User: How can a minibinder grip a site that mixes greasy methionines and aromatic rings with charged side chains and exposed backbone? The target is the BTB domain of human KCTD7.

Target: EVVPLNIGGAHFTTRLSTLRCYEDTMLAAMFSGRHYIPTDSEGRYFIDRDGTHFGDVLNFLRSGDLPPRERVRAVYKEAQYYAIGPLLEQLENMQPLKG

Starting binder: MPKLSKEEAKEIVKKVLGREITDEQIINADLVFESDDPEAPVRFIATIQFYDDSEGSVDEKGRDRVINIYLFADANGNIIDAKVSVTWVLRDDQ

Modelled complex:
């Protein structure tokens, strides 16, 4: 099943299984199928958040890909917001976050 | 992005977890989505994230335990569903 998303005006399309792949995330909770989630006027599921780095979040959920070093801090902030523990852990092992 | 007040967030944490938290513990308290259809069972989706100050709240890597609440509420603000998860995050680093 394909899910059209609008994250703060940035448009994405991905599989439902991608959004659900880690059970304890905000995305898994929203797209669990337990609740009706309204769409915007174009039929996209809306999240009122800056979507600039959401593509990096999706790429991690799709295939485990990590962002380049210069986006690590920004993506970490989004991973924290969406509560994506596995992404947080991977980013913590990358510069500039690695201690 | 619309926000829940810190007072509203603390009330929700008390209702969902039976816990008292302080304003300083709150990381995010956002109204993520609001439906215009008052007949829909879920009208509001909200997220609350806060630092958990209970025992063991800092791990051996120096990360802080964060509690995440995803709330689904009806038109009257009654909680229909709540999902709670834990993440471990680097608190500061700039």
């Amino acid at each position: 099943e394909v899910v059209p998303l609008n994250i703060g005006g940035a448009h994405f399309t991905t599989r439902l299984s991608t959004l659900r792949c880690y059970e304890d995330t905000m995305l898994a909770a929203m797209f669990s199928g337990r609740h009706y989630i309204p769409t915007d006027s174009e039929g996209r599921y809306f999240i009122d958040r800056d979507g600039t780095h959401f593509g990096d979040v999706l790429n991690f959920l799709r295939s485990g890909d990590l962002p380049p070093r210069e986006r690590v801090r920004a993506v970490y902030k989004e991973a924290q917001y969406y509560a994506i523990g596995p992404l947080l852990e991977q980013l913590e092992n990358m510069q500039p976050l690695k201690g | 992005m619309p926000k829940l007040s810190k007072e509203e967030a603390k009330e929700i944490v008390k209702k969902v977890l039976g816990r008292e938290i302080t304003d300083e513990q709150i990381i995010n308290a956002d109204l993520v989505f609001e439906s215009d259809d008052p007949e829909a069972p879920v009208r509001f989706i909200a997220t609350i994230q806060f630092y958990d100050d209970s025992e063991g709240s800092v791990d051996e890597k120096g990360r802080d335990r964060v509690i995440n609440i995803y709330l689904f509420a009806d038109a009257n603000g009654n909680i229909i569903d709540a999902k709670v998860s834990v993440t471990w995050v680097l608190r500061d680093d700039q």

Reply: It has to cover the nonpolar patches while finding partners for the polar groups it buries. This binder approaches with four strands and their loops. All structures and binding changes discussed here are computed predictions, with no laboratory measurement behind them.

User: Binder Asn68, in strand 3, rests against target Ala83, and binder Gln94 grazes target Arg73. Does p.Asn68Leu with p.Gln94Glu improve binding?

Reply: No, predicted binding falls below that of the starting design, which remains the current lead. Leu68 reaches target Met26 as well as Ala83, while Glu94 has no steady partner. Binder Val32 and Thr47 lose their original contacts, so rearranged packing may outweigh the gain.

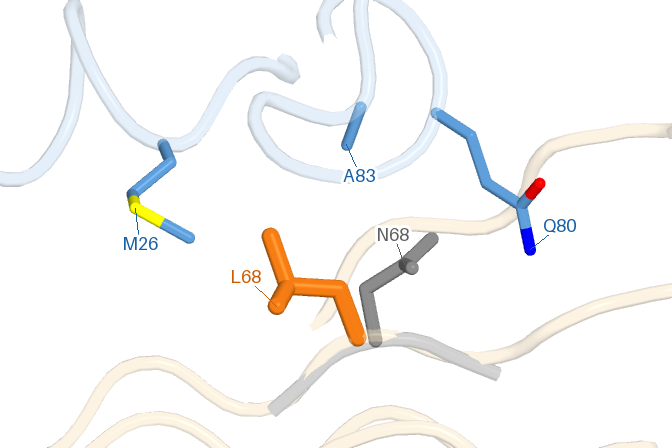
Mutation p.Asn68Leu near target Met26, Gln80 and Ala83, with the old side chain gray, the new one orange and target residues blue. These views use one predicted model apiece and draw its polar contacts as dashes; the description keeps to bonds found in a majority of the models.

User: Binder Ser35 brushes target Pro38, and binder Gln49 hydrogen-bonds to the backbone of target Gln80 and Tyr81. Do p.Ser35Trp and p.Gln49Tyr, with p.Asn68Ser beside target Ala83, loosen the hold?

Reply: Yes, the modelled hold is far weaker. Trp35 lies against target Tyr36 and Pro38, but Tyr49 loses the bond to target Gln80, and Ser68 hardly reaches target Ala83. These neighboring losses plausibly cost more than the tryptophan adds.

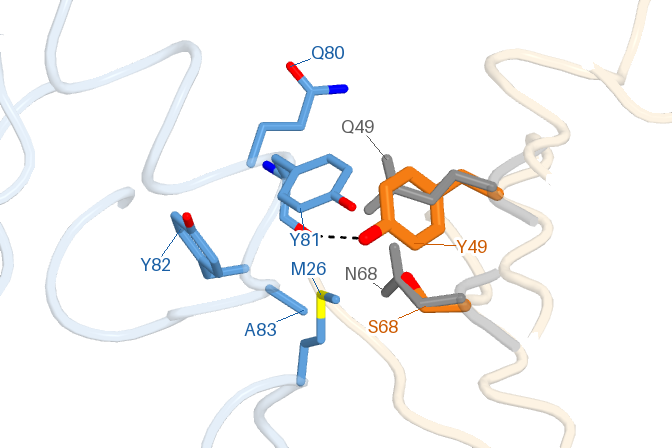
Mutations p.Gln49Tyr and p.Asn68Ser near target Gln80, Tyr81 and Ala83.

User: Binder Phe33 contacts target Pro38 and Phe46, binder Glu34 has no steady partner, and binder Tyr70 covers target Thr25, Met26 and Ala29. Do p.Phe33Leu, p.Glu34Leu and p.Tyr70Phe reduce affinity?

Reply: Yes, they reduce predicted affinity. Leu33 only skims target Phe46, Leu34 takes over target Pro38, and Phe70 meets target Met26 and Ala83. Strand 1 may be seated less well, though no single mutation can be blamed.

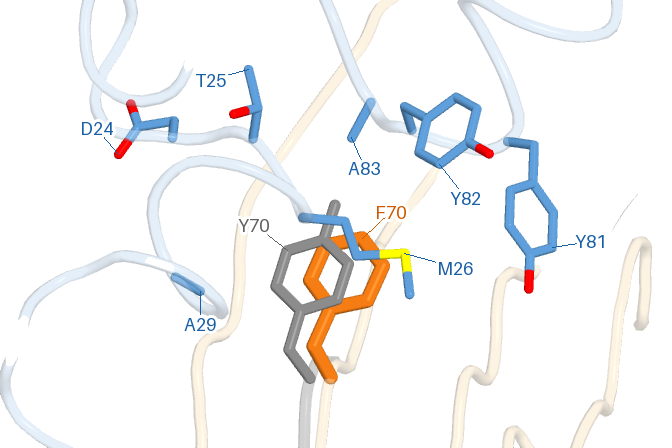
Mutation p.Tyr70Phe near target Thr25, Met26, Ala29 and Ala83.

User: Binder Val42 touches target His35, and binder Asp93 has no lasting contact. Tell me whether p.Val42Ser and p.Asp93Trp, with p.Phe33Ile at target Pro38 and Phe46, leave binding better or worse.

Reply: Slightly worse, by prediction. Trp93 settles against target Tyr76 and Lys77 and bonds through its backbone to target Arg73. However, Ile33 disengages and Ser42 makes only glancing contacts, which may cancel that gain.

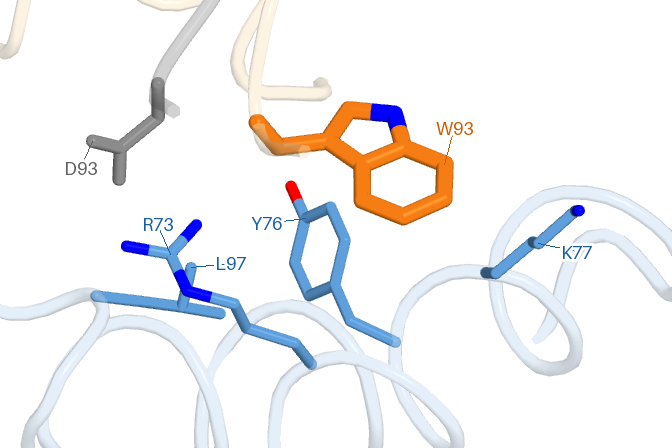
Mutation p.Asp93Trp near target Arg73, Tyr76 and Lys77.

User: Is p.Val42Tyr alone, at that contact with target His35, an improvement?

Reply: No, computed binding is neither better nor worse. Tyr42 contacts target His35 and Tyr36 and hydrogen-bonds to both, the latter at its backbone. Losses elsewhere, including binder Val32 against target Met26, may offset this.

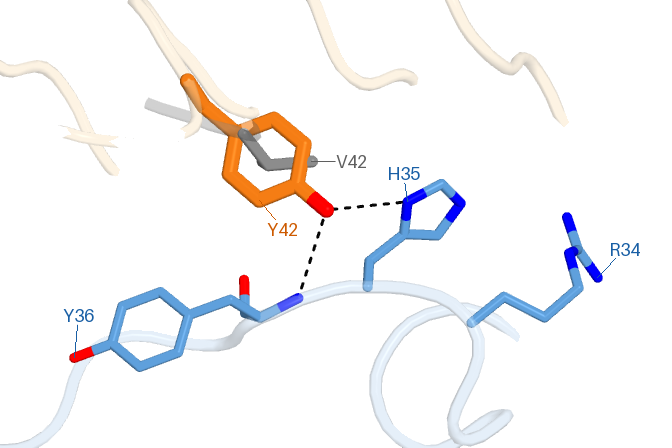
Mutation p.Val42Tyr near target Arg34, His35 and Tyr36.

User: Binder Asn28 leans on target Tyr81, which binder Asp30 just grazes. Do p.Asn28Asp and p.Asp30Lys weaken the hold?

Reply: No, the predicted hold is about the same. Asp28 largely lets go of that ring, while Lys30 takes it up and bonds to the backbone of target Asp48. It looks like an even trade.

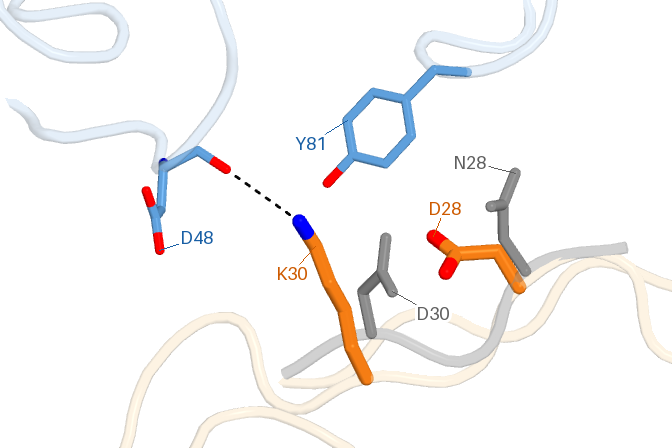
Mutations p.Asp30Lys and p.Asn28Asp near target Asp48 and Tyr81.

User: Does p.Asp93Gln, replacing the binder's unengaged loop aspartate, reduce affinity?

Reply: No, expected affinity stays much as it is. Gln93 hydrogen-bonds to target Arg73 and touches target Tyr76 and Leu97. Binder Leu90 stops packing against Tyr76, so contacts may simply be redistributed.

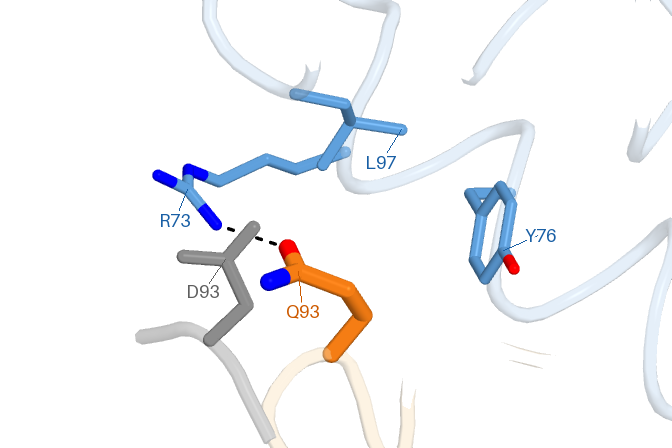
Mutation p.Asp93Gln near target Arg73, Tyr76 and Leu97, with the old binder laid onto the new pose.

User: Tell me whether p.Tyr70Met, replacing the ring over target Thr25, Met26 and Ala29, binds better or worse than the current lead.

Reply: Slightly better in the prediction, so this mutant becomes the current lead. Met70 nestles against target Met26, Ala29 and Met30. A flexible nonpolar chain probably suits this greasy helical patch, and there is no hydroxyl to accommodate.

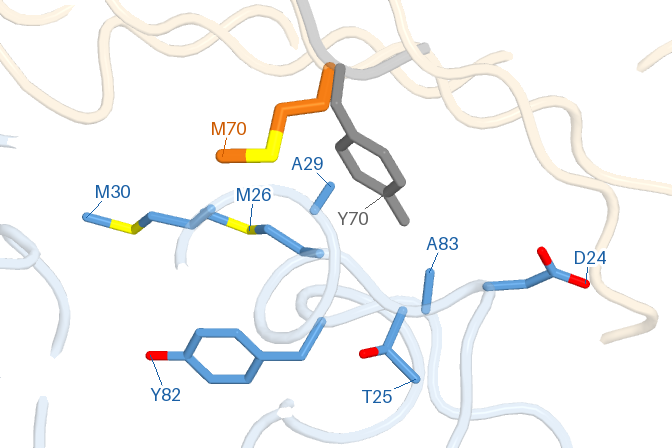
Mutation p.Tyr70Met near target Met26, Ala29 and Met30.

User: Binder Asp37 skims target Tyr36, binder Ile45 contacts target Ile37, and binder Trp88 brushes target Tyr76 and Leu88. Are p.Asp37Trp, p.Ile45Val and p.Trp88Tyr an improvement?

Reply: No, modelled binding is about level. Trp37 finds no steady partner, and Val45 and Tyr88 make only faint contacts. Both new rings probably sit too far out to matter much.

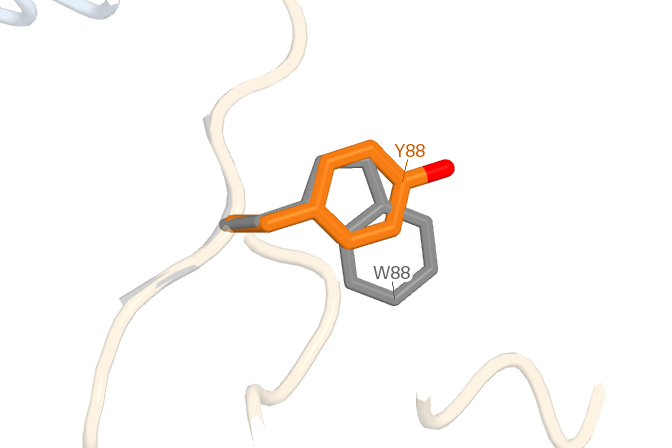
Mutation p.Trp88Tyr, with no target residue close enough to draw.

User: In the current lead, Phe33 sits on target Pro38 and Thr47 on target Tyr81. Do p.Phe33Ser and p.Thr47Leu loosen the hold?

Reply: No, the predicted hold becomes slightly firmer, and both join the current lead. Ser33 keeps the proline contact and hydrogen-bonds to the backbone of target Phe46, while Leu47 bridges target Met26 and Tyr81. Binder Val32 also gains a backbone-to-backbone bond with target Asp48. The small serine may let strand 1 pair with the target while leucine fills a nonpolar gap, but their contributions cannot be separated.

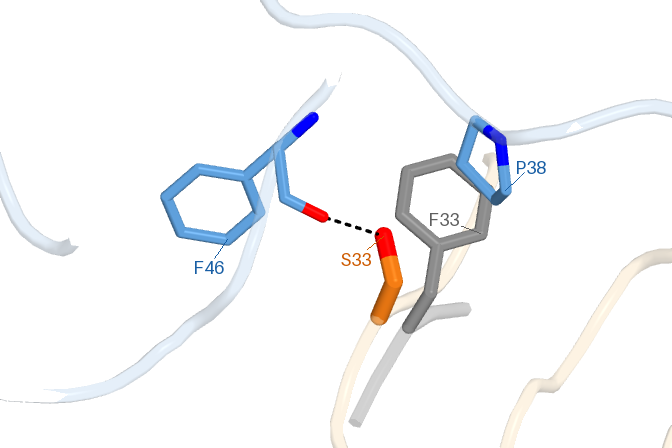
Mutation p.Phe33Ser near target Pro38 and Phe46.

User: Binder Ala40 touches target Tyr36, and binder Val89 touches target Gln80 and Leu88. Binder Leu90 contacts target Tyr76 and Glu92, with a backbone bond to the tyrosine. Do p.Ala40Ile, p.Val89Asn and p.Leu90Met reduce affinity?

Reply: Yes, computed affinity drops. Ile40 keeps its partner, and Met90 adds target Leu97 and a backbone bond to target Gln80, but Asn89 loses target Leu88. Putting a polar amide at a hydrophobic contact is a plausible cause.

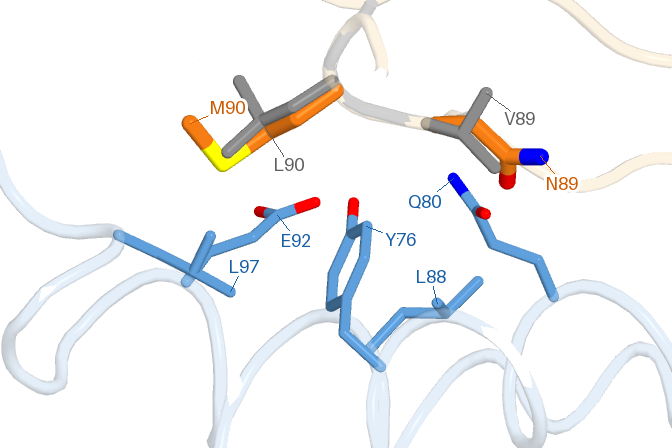
Mutations p.Leu90Met and p.Val89Asn near target Tyr76, Gln80, Leu88 and Leu97.

User: Tell me whether p.Asn28Val, at the contact with target Tyr81, leaves binding better or worse.

Reply: Neither, as predicted binding looks about equal. Val28 lies against the same ring, suggesting that this contact does not need the amide.

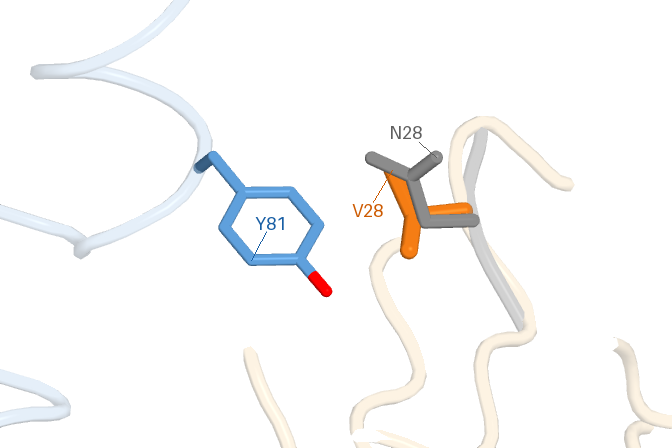
Mutation p.Asn28Val beside target Tyr81.

User: Binder Met1 and Ile12 have no steady target contacts in the current lead, and Met70 covers target Met26, Ala29 and Met30. Do p.Met1Pro, p.Ile12Val and p.Met70Phe improve binding?

Reply: Yes, predicted binding improves, and all three enter the current lead. Pro1 meets target Asp48, Val12 stays off the interface, and Phe70 spans target Thr25, Met26, Ala29 and Ala83. The ring may link two nonpolar patches. Phe70 also appears in an earlier, weaker mutant, so its value may depend on its neighbors, and the other mutations could contribute.

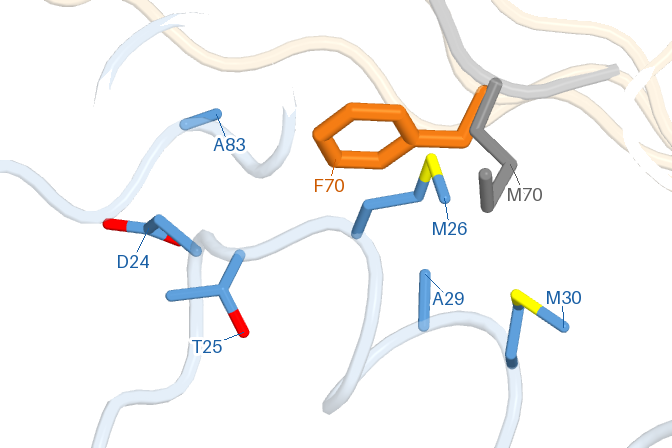
Mutation p.Met70Phe near target Thr25, Met26, Ala29 and Ala83.

User: Binder Gln49 still bonds to the backbone of target Gln80 and Tyr81. Does p.Gln49Tyr by itself weaken the hold?

Reply: Yes, the modelled hold is reduced. Tyr49 lies against both residues but hydrogen-bonds to neither. With the mutation isolated, the likely lesson is that ring packing cannot replace the amide's bonds to exposed backbone.

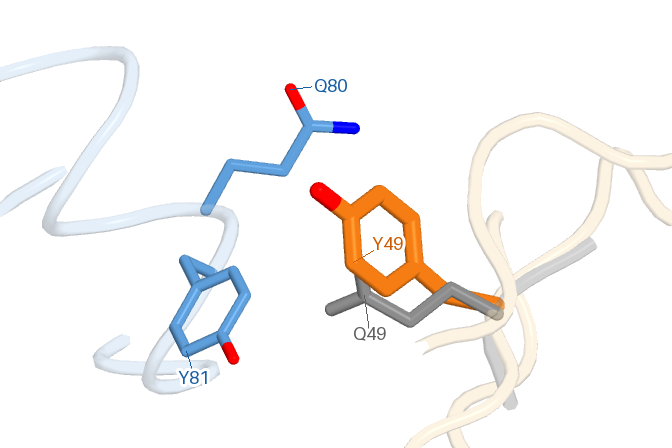
Mutation p.Gln49Tyr near target Gln80 and Tyr81.

User: Binder Leu47 bridges target Met26 and Tyr81, and binder Asn68 touches target Ala83. Do p.Leu47Ile and p.Asn68Ile reduce affinity?

Reply: Yes, predicted affinity falls sharply. Ile47 keeps only target Tyr81. Ile68 still meets target Ala83, but binder Phe70 no longer does. Isoleucine branches close to the backbone, a shape that may fit this closely packed region poorly at either position.

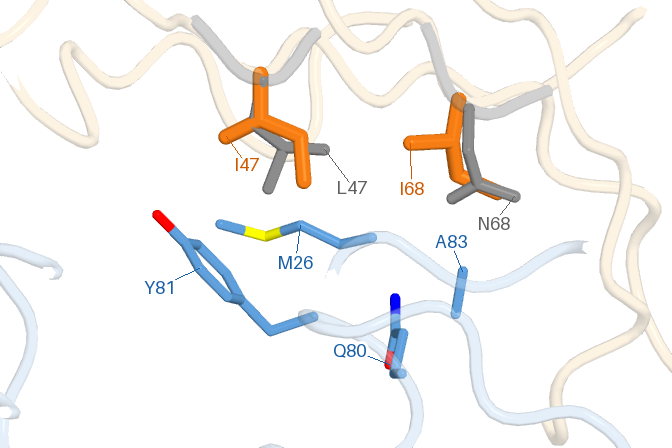
Mutations p.Leu47Ile and p.Asn68Ile near target Met26, Tyr81 and Ala83.

User: Binder Pro1 contacts target Asp48, binder Asn28 contacts target Tyr81, and binder Trp88 grazes target Tyr76, Leu88 and Glu92. Is binding better or worse with p.Pro1Tyr, p.Asn28Tyr and p.Trp88Met?

Reply: Neither, by prediction, so the current lead stands. Tyr1 adds a hydrogen bond to target Asp48, Tyr28 keeps its partner, and Met88 stays peripheral. Hydrogen bonds lost at target Tyr81 may balance the gain.

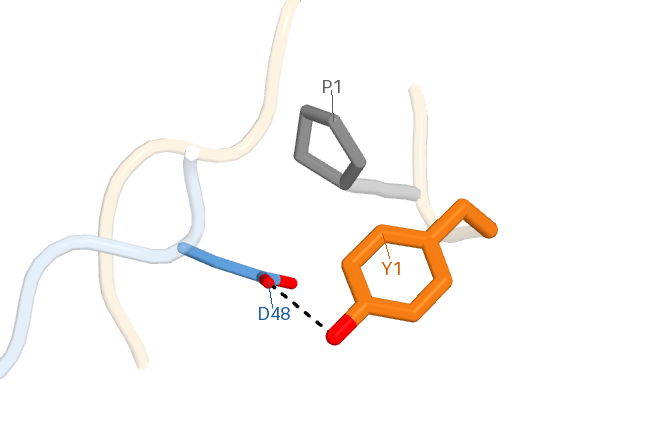
Mutation p.Pro1Tyr beside target Asp48, with the old binder laid onto the new pose.

User: Which design is best overall?

Reply: The one carrying p.Met1Pro, p.Ile12Val, p.Phe33Ser, p.Thr47Leu and p.Tyr70Phe relative to the start. It is predicted to bind far better than the starting binder, with a confidently modelled interface.

Final binder: PPKLSKEEAKEVVKKVLGREITDEQIINADLVSESDDPEAPVRFIALIQFYDDSEGSVDEKGRDRVINIFLFADANGNIIDAKVSVTWVLRDDQ

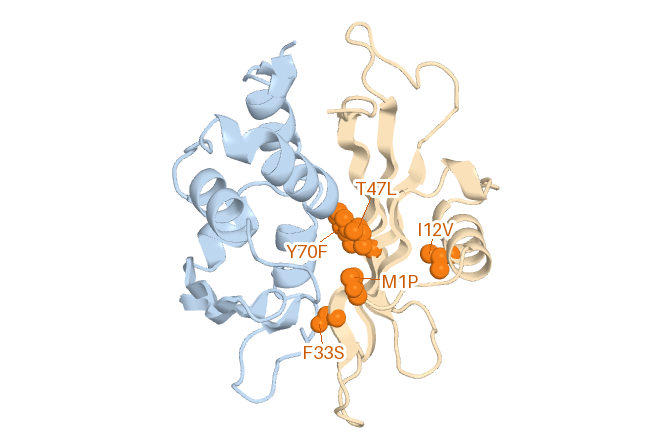
The final complex, with the target pale blue, the binder pale orange and side chains that differ from the start as orange spheres.

User: What does this target want from a binder?

Reply: The predictions favor a well-fitted nonpolar center: binder Leu47 between target Met26 and Tyr81, and phenylalanine or methionine at binder position 70 over target Met26 and Ala29. Binder Ile45 and Phe72 extend that surface, and binder Val89 covers target Leu88.

Around it, they favor polar partners for the target's backbone, most clearly binder Gln49, and probably a small Ser33 beside the backbone pairing of Val32. Binder Asp81 and Arg63 form salt bridges with target Arg34 and Glu92, though no mutant tests them.

They disfavor tyrosine at binder position 49. On the weaker evidence of combined mutations, they also disfavor replacing binder Asn68, putting isoleucine at 47 or making 89 polar. Extra contacts from the binder's loops at 42 and 93 bring no predicted benefit by themselves.